A lysine in a short loop of the bacterial large ribosomal subunit protein uL22 marked the site addressed by this antibody Fv. In the starting model, the heavy chain gathered around that loop while the light chain lay across the neighbouring helices. All structures and outcomes here came from computation, and no affinity was measured.

Target sequence: MESTAHLRFLRMSPRKISTVAELIRGKPVEAALNILKFTKRAAAKPVEKLIKSAVANATDKSKGQVDVDTLYVKTISVDQGPTQRRFMPRAMGRATPIKKKTAHVHVVLAEAKK

Starting design: VH: DVQLQESGPSLVKPSQTLSLTCSVTGDSVTSYAWSWIRKFPGNRLEYMGFVNYRGTTYYNPSLKSRISITRDTSKNQYYLDLNSVTTEDTATYYCANRNLTYWGQGTLVTVSA VL: DIVLTQSPATLSVTPGNSVSLSCRASQSIYFYLHWYQQKSHESPRLLIKYAFIRASGIPSRFSGSGSGTDFTLSINSVETEDFGMYFCQQSKSRLYTFGGGTKLEIK

Predicted structure:
């Protein structure tokens, strides 16, 4: 049994999210949540919420047949989303062009092997 | 839409077996894992256990020697048997799916001599 | 067993006001905490699953928050139909346990 969850248009660069994703790839869900709880990175909270949504989807899809303590992060992938161009105000009426990157994050949970 | 209905006796004598039936409509009994829950006088809820699609059971350890949860796929029903009841087993009994999203209406079972 | 402690035991509120109900777990249950409403002579009704997800058909005035051991159910602008008992339940363990309940009553 596998379940998925998706986070689209996250206003954060894919690289910053991938750093956090690497920490939890392949981990049991409970271990992943503990890692994310203590990770001092901006991407930790959105990824944590994504994992929680995937667990809820797993229990719904399985109609209560899955034990949540058997779930692990099978895959987590980070794709580049649209890049938005914005300006950062500066002194003397100037503005600096900046790029606001977005990302799409996809997670697959699966039941651990026996 | 899934609907659940409990049926069985409302009065059971001490030392007897409490036997309840949950009738499932709107989907197959094999589609979900199914639970029994009871509410004691004073509003305390106790989870009793579940049966999954393969017929594998889990029971609350406090009840393990006395409880049996079974099902009959041909009748689309699942069952609770609680052996050797005492007055402390007086409660409203509910059937529900394991996610606890669908509940029966509940049936009060009184254990008294 | 994982013990869930709900507070307050009774909460009196005037319709239109907002309330928060607390559920505290004896050990970390991550986010595996669910909220139910039970009115007199009715079966429990799932309101919030997994701490923050509203169940199907539940009004947006209900919301949930918390993780670990401390959880909150919030009801914004309480309506007369909201009075009754509220229970929390954990699914971290296969042995589900319930809180003792909070009675929400008209002030």
């Amino acid at each position: 049994m596998e379940s998925t969850a998706h986070l689209r248009f996250l206003r954060m660069s894919p690289r910053k999210i991938s750093t956090v994703a690497e920490l939890i790839r392949g981990k049991p869900v409970e271990a992943a949540l503990n890692i994310l709880k203590f990770t001092k990175r901006a991407a930790a909270k959105p990824v944590e919420k994504l994992i929680k949504s995937a667990v809820a989807n797993a229990t719904d899809k399985s109609k209560g047949q899955v034990d949540v303590d058997t779930l692990y992060v099978k895959t987590i992938s980070v794709d580049q989303g649209p890049t938005q161009r914005r300006f950062m105000p500066r002194a003397m009426g100037r503005a600096t062009p900046i790029k606001k990157k977005t990302a799409h994050v996809h997670v697959v949970l699966a039941e651990a092997k026996k | 839409d899934v609907q659940l209905q409990e049926s069985g006796p409302s009065l059971v004598k001490p030392s007897q077996t409490l036997s309840l039936t949950c009738s499932v409509t709107g989907d197959s009994v094999t589609s979900y894992a199914w639970s029994w829950i009871r509410k004691f006088p004073g509003n305390r809820l106790e989870y009793m256990g579940f049966v999954n699609y393969r017929g594998t059971t889990y029971y609350n350890p406090s009840l393990k020697s006395r409880i049996s949860i079974t099902r009959d796929t041909s009748k689309n029903q699942y069952y609770l048997d609680l052996n050797s009841v005492t007055t402390e087993d007086t409660a409203t009994y509910y059937c529900a799916n394991r996610n606890l999203t669908y509940w029966g209406q509940g049936t009060l079972v009184t254990v008294s001599a | 067993d994982i013990v869930l402690t709900q507070s307050p035991a009774t909460l009196s509120v005037t319709p239109g006001n907002s309330v928060s109900l607390s559920c505290r777990a004896s050990q970390s249950i991550y986010f595996y905490l669910h909220w139910y409403q039970q009115k007199s002579h009715e079966s429990p009704r799932l309101l919030i699953k997994y701490a923050f997800i509203r169940a199907s058909g539940i009004p947006s005035r209900f919301s949930g928050s918390g993780s670990g051991t401390d959880f909150t159910l919030s009801i914004n602008s309480v309506e007369t139909e909201d009075f009754g008992m509220y229970f929390c339940q954990q699914s971290k363990s296969r042995l589900y346990t319930f809180g003792g309940g909070t009675k929400l009553e008209i002030k």

Numbering runs sequentially along each chain. Antibody residues are labelled heavy or light, and all others belong to the target.

## Trial 1: light Arg94Gln

Light Arg94, in CDR-L3, only grazed Asp67. Its mutation to glutamine had a strongly negative predicted effect. The glutamine made no steady contact, heavy Arg98 lost its bonds to Gly64 and Asp67, and light Tyr30 lost its hydrogen bond to Asn34. A positive charge near Asp67 may have steadied the wider interface.

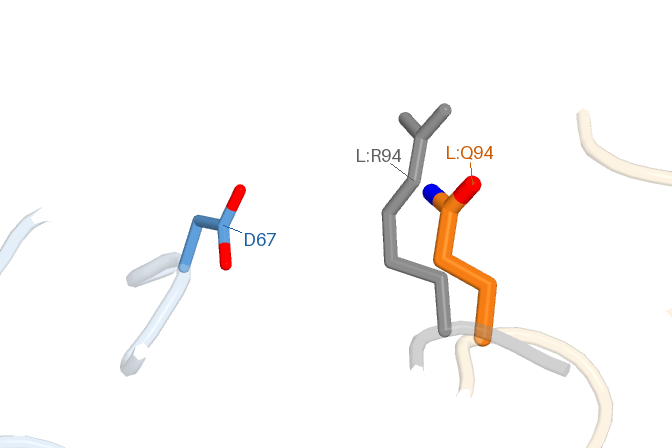
Light Arg94Gln beside Asp67, with the old side chain gray, the new one orange and the target's residues blue. Only one of the repeated predictions is pictured each time, with dashes for its possible hydrogen bonds; the discussion ignores those that don't recur across predictions.

## Trial 2: heavy Asn99Tyr

Tyrosine replaced heavy Asn99, a CDR-H3 residue hydrogen-bonded to the backbone of Thr59. The variant scored far below the starting design and could not be placed reliably on the target. The ring was probably too bulky for so close an approach to the backbone.

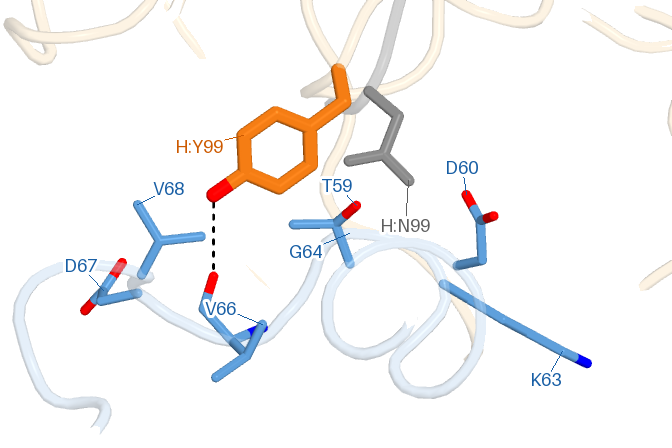
Heavy Asn99Tyr with target residues including Thr59, Asp60 and Lys63.

## Trial 3: heavy Tyr53Arg

In CDR-H2, heavy Tyr53 lay against Gln65 and formed a backbone hydrogen bond to it. With arginine there, the design greatly underperformed in silico. The arginine merely brushed Gln65, and the bonds from heavy Arg98 to Gly64 and Asp67 and from light Tyr30 to Asn34 disappeared. A flexible, charged side chain apparently made a poor packing surface here.

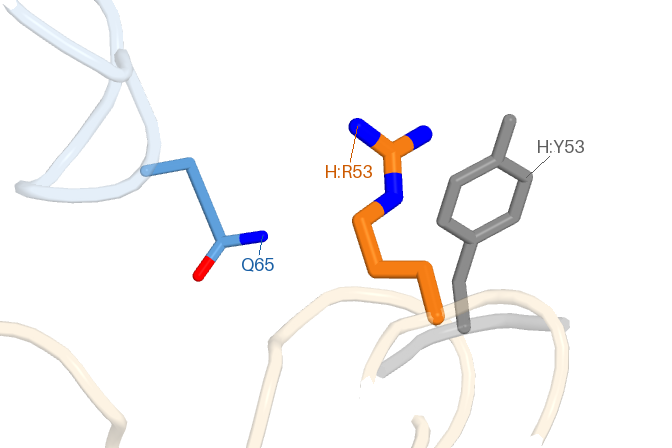
Heavy Tyr53Arg near Gln65, with the old binder laid onto the new pose.

## Trial 4: light Phe31His

This mutation put histidine in place of light Phe31, whose ring reached from CDR-L1 to Leu33, Lys52 and Val55. By the model, the variant was much less likely to bind, and its pose was uncertain. The smaller, polar ring probably matched poorly with a patch formed by leucine, valine and the hydrocarbon stem of a lysine.

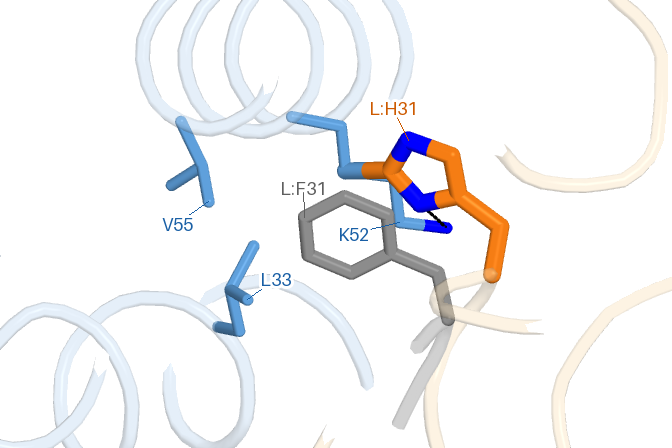
Light Phe31His with Leu33, Lys52 and Val55.

## Trial 5: light Phe31Lys

The same phenylalanine, resting on Leu33, Lys52 and Val55, was next changed to lysine. This was predicted to be very harmful. No dependable arrangement emerged, plausibly because the mutation brought a charge onto a nonpolar patch and close to the like charge of Lys52.

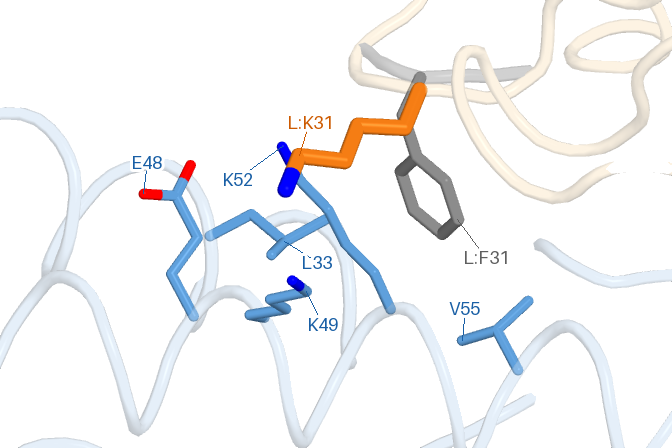
Light Phe31Lys laid onto the earlier design's pose, with Leu33, Glu48, Lys49, Lys52 and Val55.

## Trial 6: heavy Tyr32Val

Heavy Tyr32 of CDR-H1 leaned on Lys63 and made a backbone hydrogen bond to Gln65. Substituting valine left the design scoring far below the start, with its placement unresolved. A short, branched side chain presumably could not cover the lysine as the broad ring had.

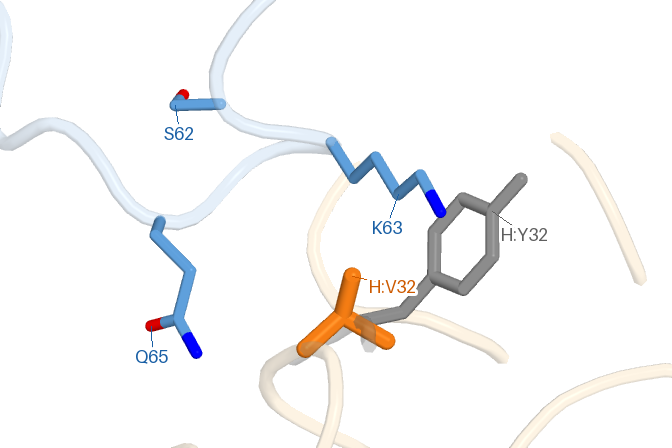
Heavy Tyr32Val with Ser62, Lys63 and Gln65.

## Trial 7: light Arg94Met

Methionine was tried at light Arg94, which had only a glancing contact with Asp67. The predicted effect was large and negative, and the model gave no trustworthy pose. Methionine, like glutamine, is fairly long but neutral, so both results pointed to a role for the arginine's charge.

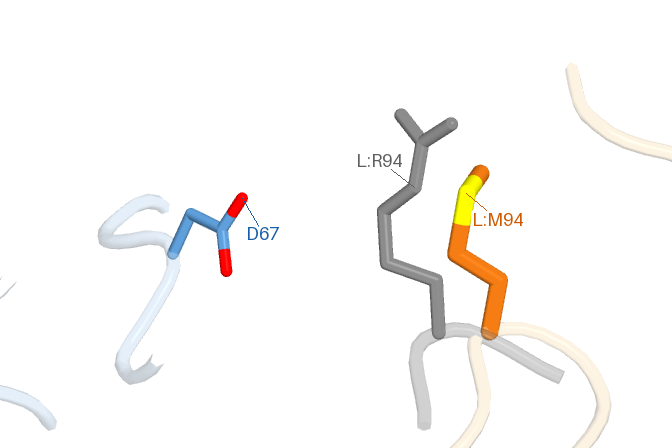
Light Arg94Met beside Asp67.

## Trial 8: heavy Arg98Tyr

Heavy Arg98, in CDR-H3, sat against Gly64, hydrogen-bonded to its backbone and formed a salt bridge with Asp67. The tyrosine variant underperformed severely in silico. Its contacts could not be assigned with confidence, but a neutral ring was unlikely to serve both a backbone carbonyl and a carboxylate as arginine had.

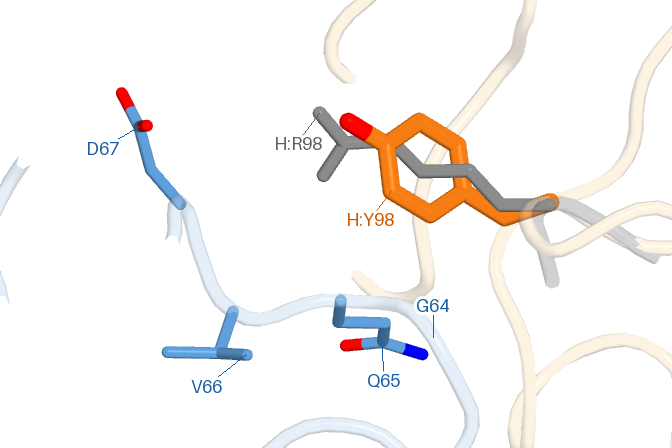
Heavy Arg98Tyr with Gly64, Gln65, Val66 and Asp67.

## Trial 9: light Tyr50Arg

Arginine replaced light Tyr50 of CDR-L2, which covered Ala56 and Thr59 and hydrogen-bonded to the threonine. Binding became much less likely, by the model, and no convincing complex was found. These small helical residues probably suited a flat ring better than a mobile, charged chain.

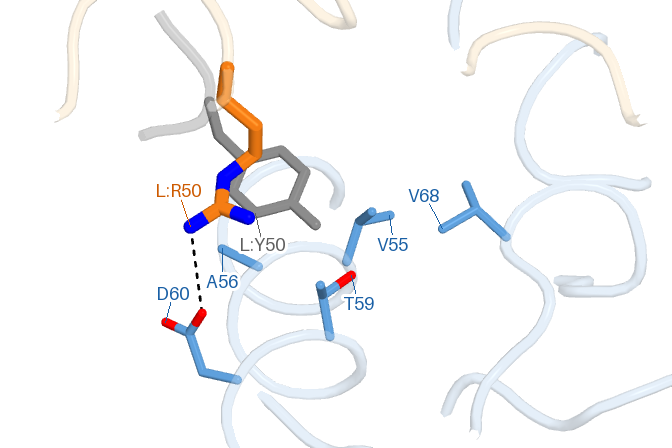
Light Tyr50Arg with target residues including Ala56, Thr59 and Asp60.

## Trial 10: light Tyr30Ile

Light Tyr30, in CDR-L1, packed against Glu30 and hydrogen-bonded to Asn34. The isoleucine variant outperformed the start in silico and became the best design so far. It kept the contact with Glu30 but gave up the hydrogen bond. Compact packing may have been sufficient here, although the contacts alone did not explain the gain.

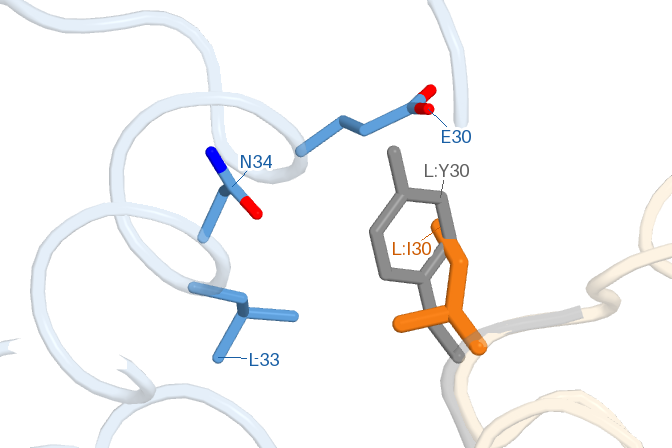
Light Tyr30Ile with target Glu30, Leu33 and Asn34.

## Trial 11: heavy Asn52Tyr

With light Ile30 in place, tyrosine was introduced at heavy Asn52, a CDR-H2 residue that scarcely reached Gln65. The predicted effect was positive, and the mutation was carried forward. The tyrosine packed against Asp67 and hydrogen-bonded to it, suggesting that the longer side chain spanned a gap that asparagine had left open.

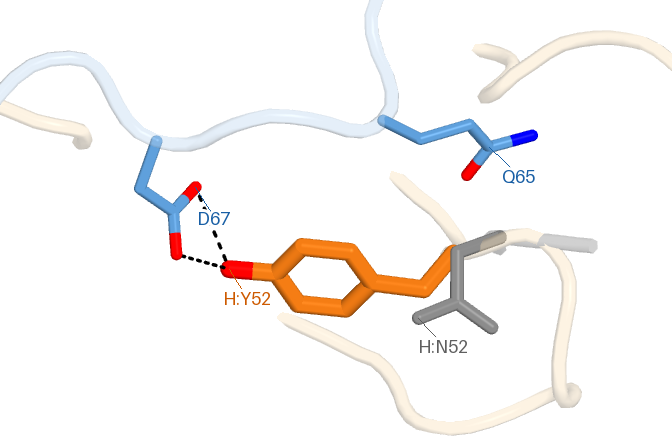
Heavy Asn52Tyr with Gln65 and Asp67.

## Trial 12: light Tyr32Leu

Light Tyr32 of CDR-L1, which rested on Val68, was changed to leucine. The variant scored below the best design so far. Leucine still reached Val68, but light Tyr50 no longer packed against Thr59. The aromatic ring may therefore have supported neighbouring contacts as well as making its own.

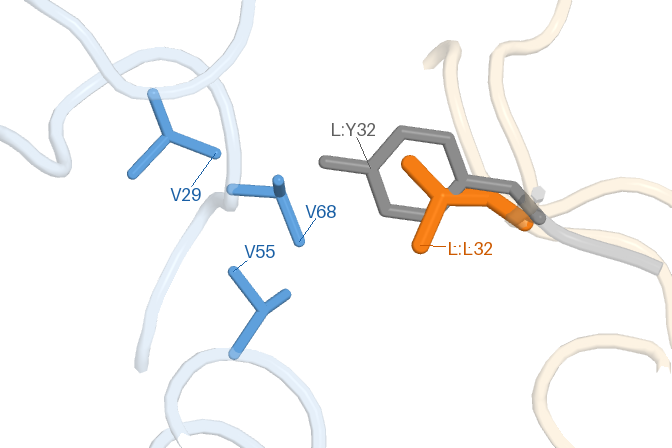
Light Tyr32Leu with Val29, Val55 and Val68.

## Trial 13: light Ala51Glu

Light Ala51, in CDR-L2, had no lasting contact with the target. Its mutation to glutamate was predicted to be harmless but brought no clear benefit, and it was not kept. A salt bridge formed with Lys52, though the cost of partly removing water from both charges may have offset their attraction.

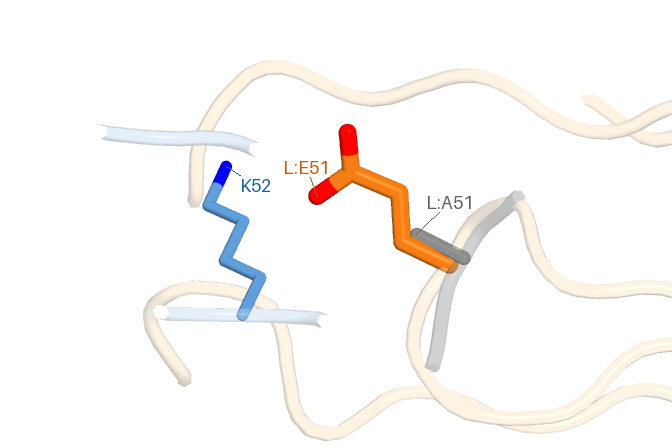
Light Ala51Glu beside Lys52.

## Trial 14: light Tyr32Asp

Aspartate was substituted for light Tyr32, the ring lying against Val68. This variant scored far below the best design so far and had no reliable pose. Whereas leucine had preserved some nonpolar contact, aspartate probably forced a charge against the target's valines, which would account for the larger loss.

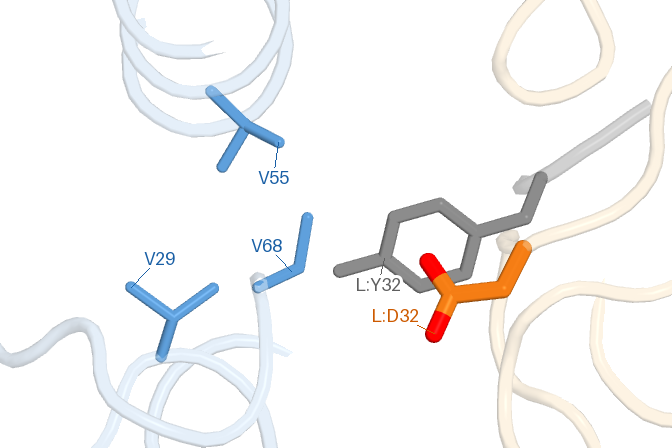
Light Tyr32Asp with Val29, Val55 and Val68.

## Trial 15: heavy Asp27Glu

Heavy Asp27, which formed a salt bridge from CDR-H1 to Lys63, was lengthened to glutamate. The predicted effect was neutral, and aspartate was retained. The salt bridge persisted in the variant, presumably because the flexible lysine could meet an acid of either length.

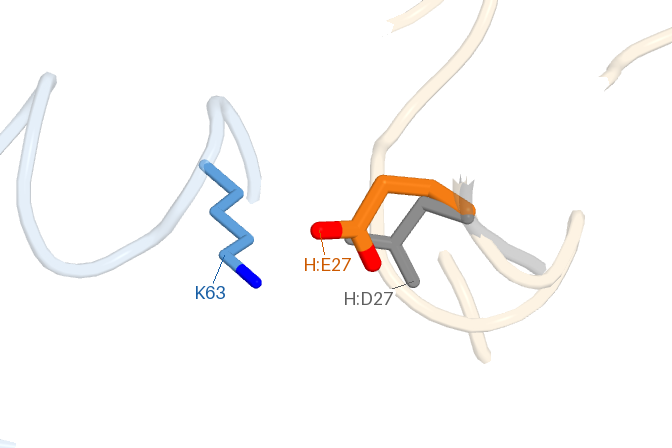
Heavy Asp27Glu beside Lys63.

## Trial 16: heavy Tyr53Leu

Leucine replaced heavy Tyr53, which engaged Gln65 through packing and a backbone hydrogen bond. The mutation was predicted to be helpful and joined the best design so far. Leucine preserved both interactions, although heavy Tyr32 lost its own backbone hydrogen bond to Gln65. Taken with the arginine result, this suggested a preference for compact, uncharged packing, but no new contact accounted for the improvement.

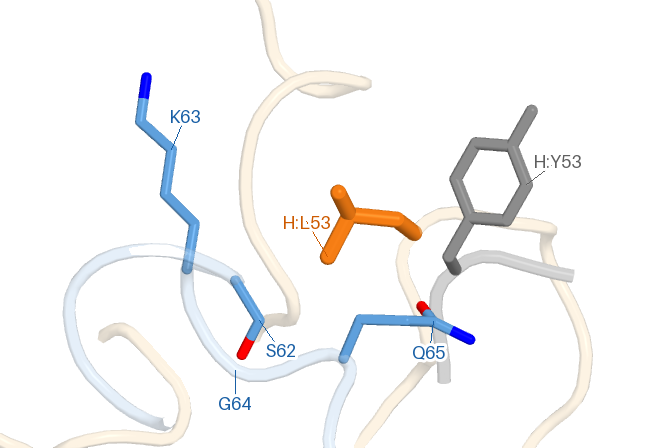
Heavy Tyr53Leu with Ser62, Lys63, Gly64 and Gln65.

## Trial 17: light Phe52Leu

In CDR-L2, light Phe52 lay across Lys49 and Lys52. The leucine variant scored about level with the best design so far and was not adopted. Leucine held no steady contact with the target, implying that the ring's packing on these lysines had contributed little.

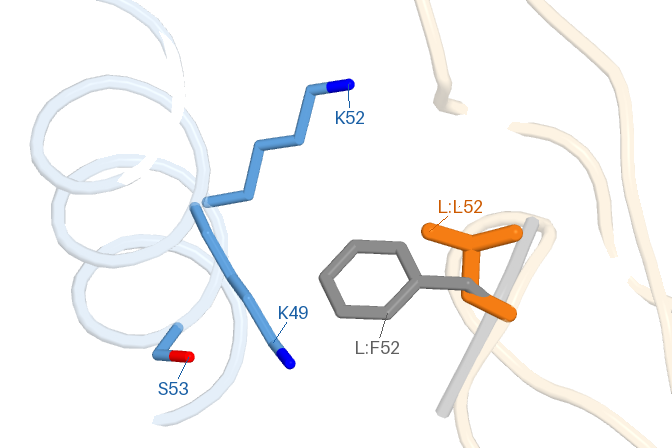
Light Phe52Leu with target Lys49, Lys52 and Ser53.

## Trial 18: heavy Arg54Tyr

Heavy Arg54 of CDR-H2, in marginal contact with Gln65, was changed to tyrosine. By the model, the variant was about as likely to bind as the best design so far, and arginine stayed. The ring did settle against Gln65, but further packing perhaps added little at a residue that was already engaged.

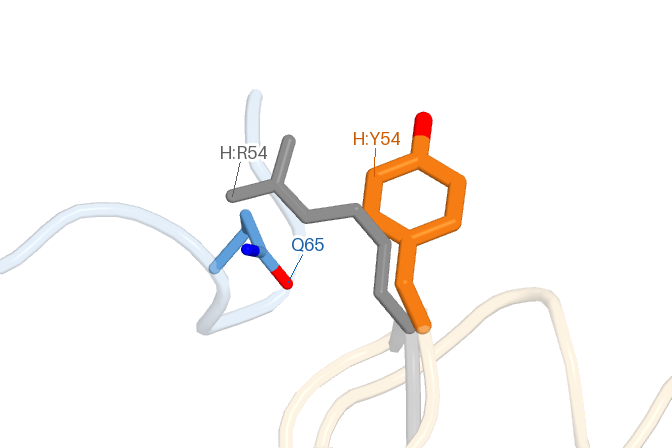
Heavy Arg54Tyr beside Gln65.

## The final design

The best design overall carried light Tyr30Ile, heavy Asn52Tyr and heavy Tyr53Leu. It far outperformed the start in silico, and its interface was predicted with confidence.

Final design: VH: DVQLQESGPSLVKPSQTLSLTCSVTGDSVTSYAWSWIRKFPGNRLEYMGFVYLRGTTYYNPSLKSRISITRDTSKNQYYLDLNSVTTEDTATYYCANRNLTYWGQGTLVTVSA VL: DIVLTQSPATLSVTPGNSVSLSCRASQSIIFYLHWYQQKSHESPRLLIKYAFIRASGIPSRFSGSGSGTDFTLSINSVETEDFGMYFCQQSKSRLYTFGGGTKLEIK

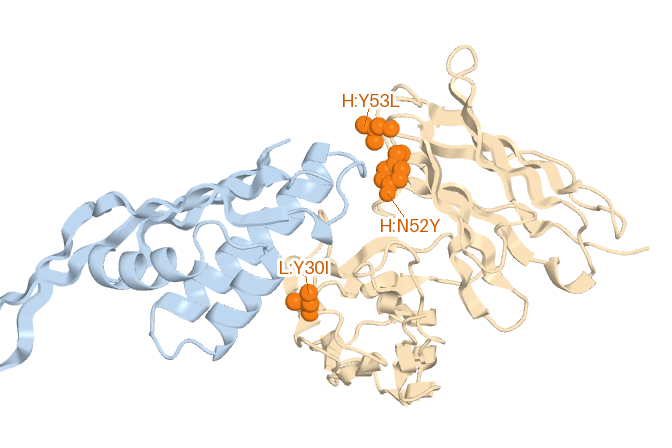
The whole final complex, with the target pale blue, the binder pale orange and the side chains that differ from the start as orange spheres.

Around the target's loop, the predictions favored a combination of rings and well-placed polar groups. Heavy Tyr32 covered Lys63, heavy Asn99 bonded to the backbone of nearby Thr59, and heavy Arg98 bonded to the backbones of Gly64 and Val66 while pairing with Asp67. That aspartate was also met by heavy Tyr52 and light Arg94, whose charge appeared to matter despite its faint initial contact. Against Gln65, leucine was the best residue tried at heavy position 53.

On the helices, the predictions favored aromatic side chains at light Phe31, light Tyr32 and light Tyr50, which covered Leu33, Val55, Ala56, Thr59 and Val68, with a compact light Ile30 beside Glu30. The salt bridge from light Lys49 to Asp60 and the backbone bond from heavy Ala33 to Lys63 were present at both start and finish, but neither position was varied.

An extra salt bridge to Lys52 or further packing on Gln65 offered no clear predicted gain, and heavy Asp27 and light Phe52 tolerated conservative changes. What the predictions argued against was placing charged or strongly polar side chains on the nonpolar helical surface, introducing arginine at heavy position 53, shrinking heavy Tyr32 or light Tyr32, putting a bulky ring at heavy position 99, and removing either arginine near Asp67.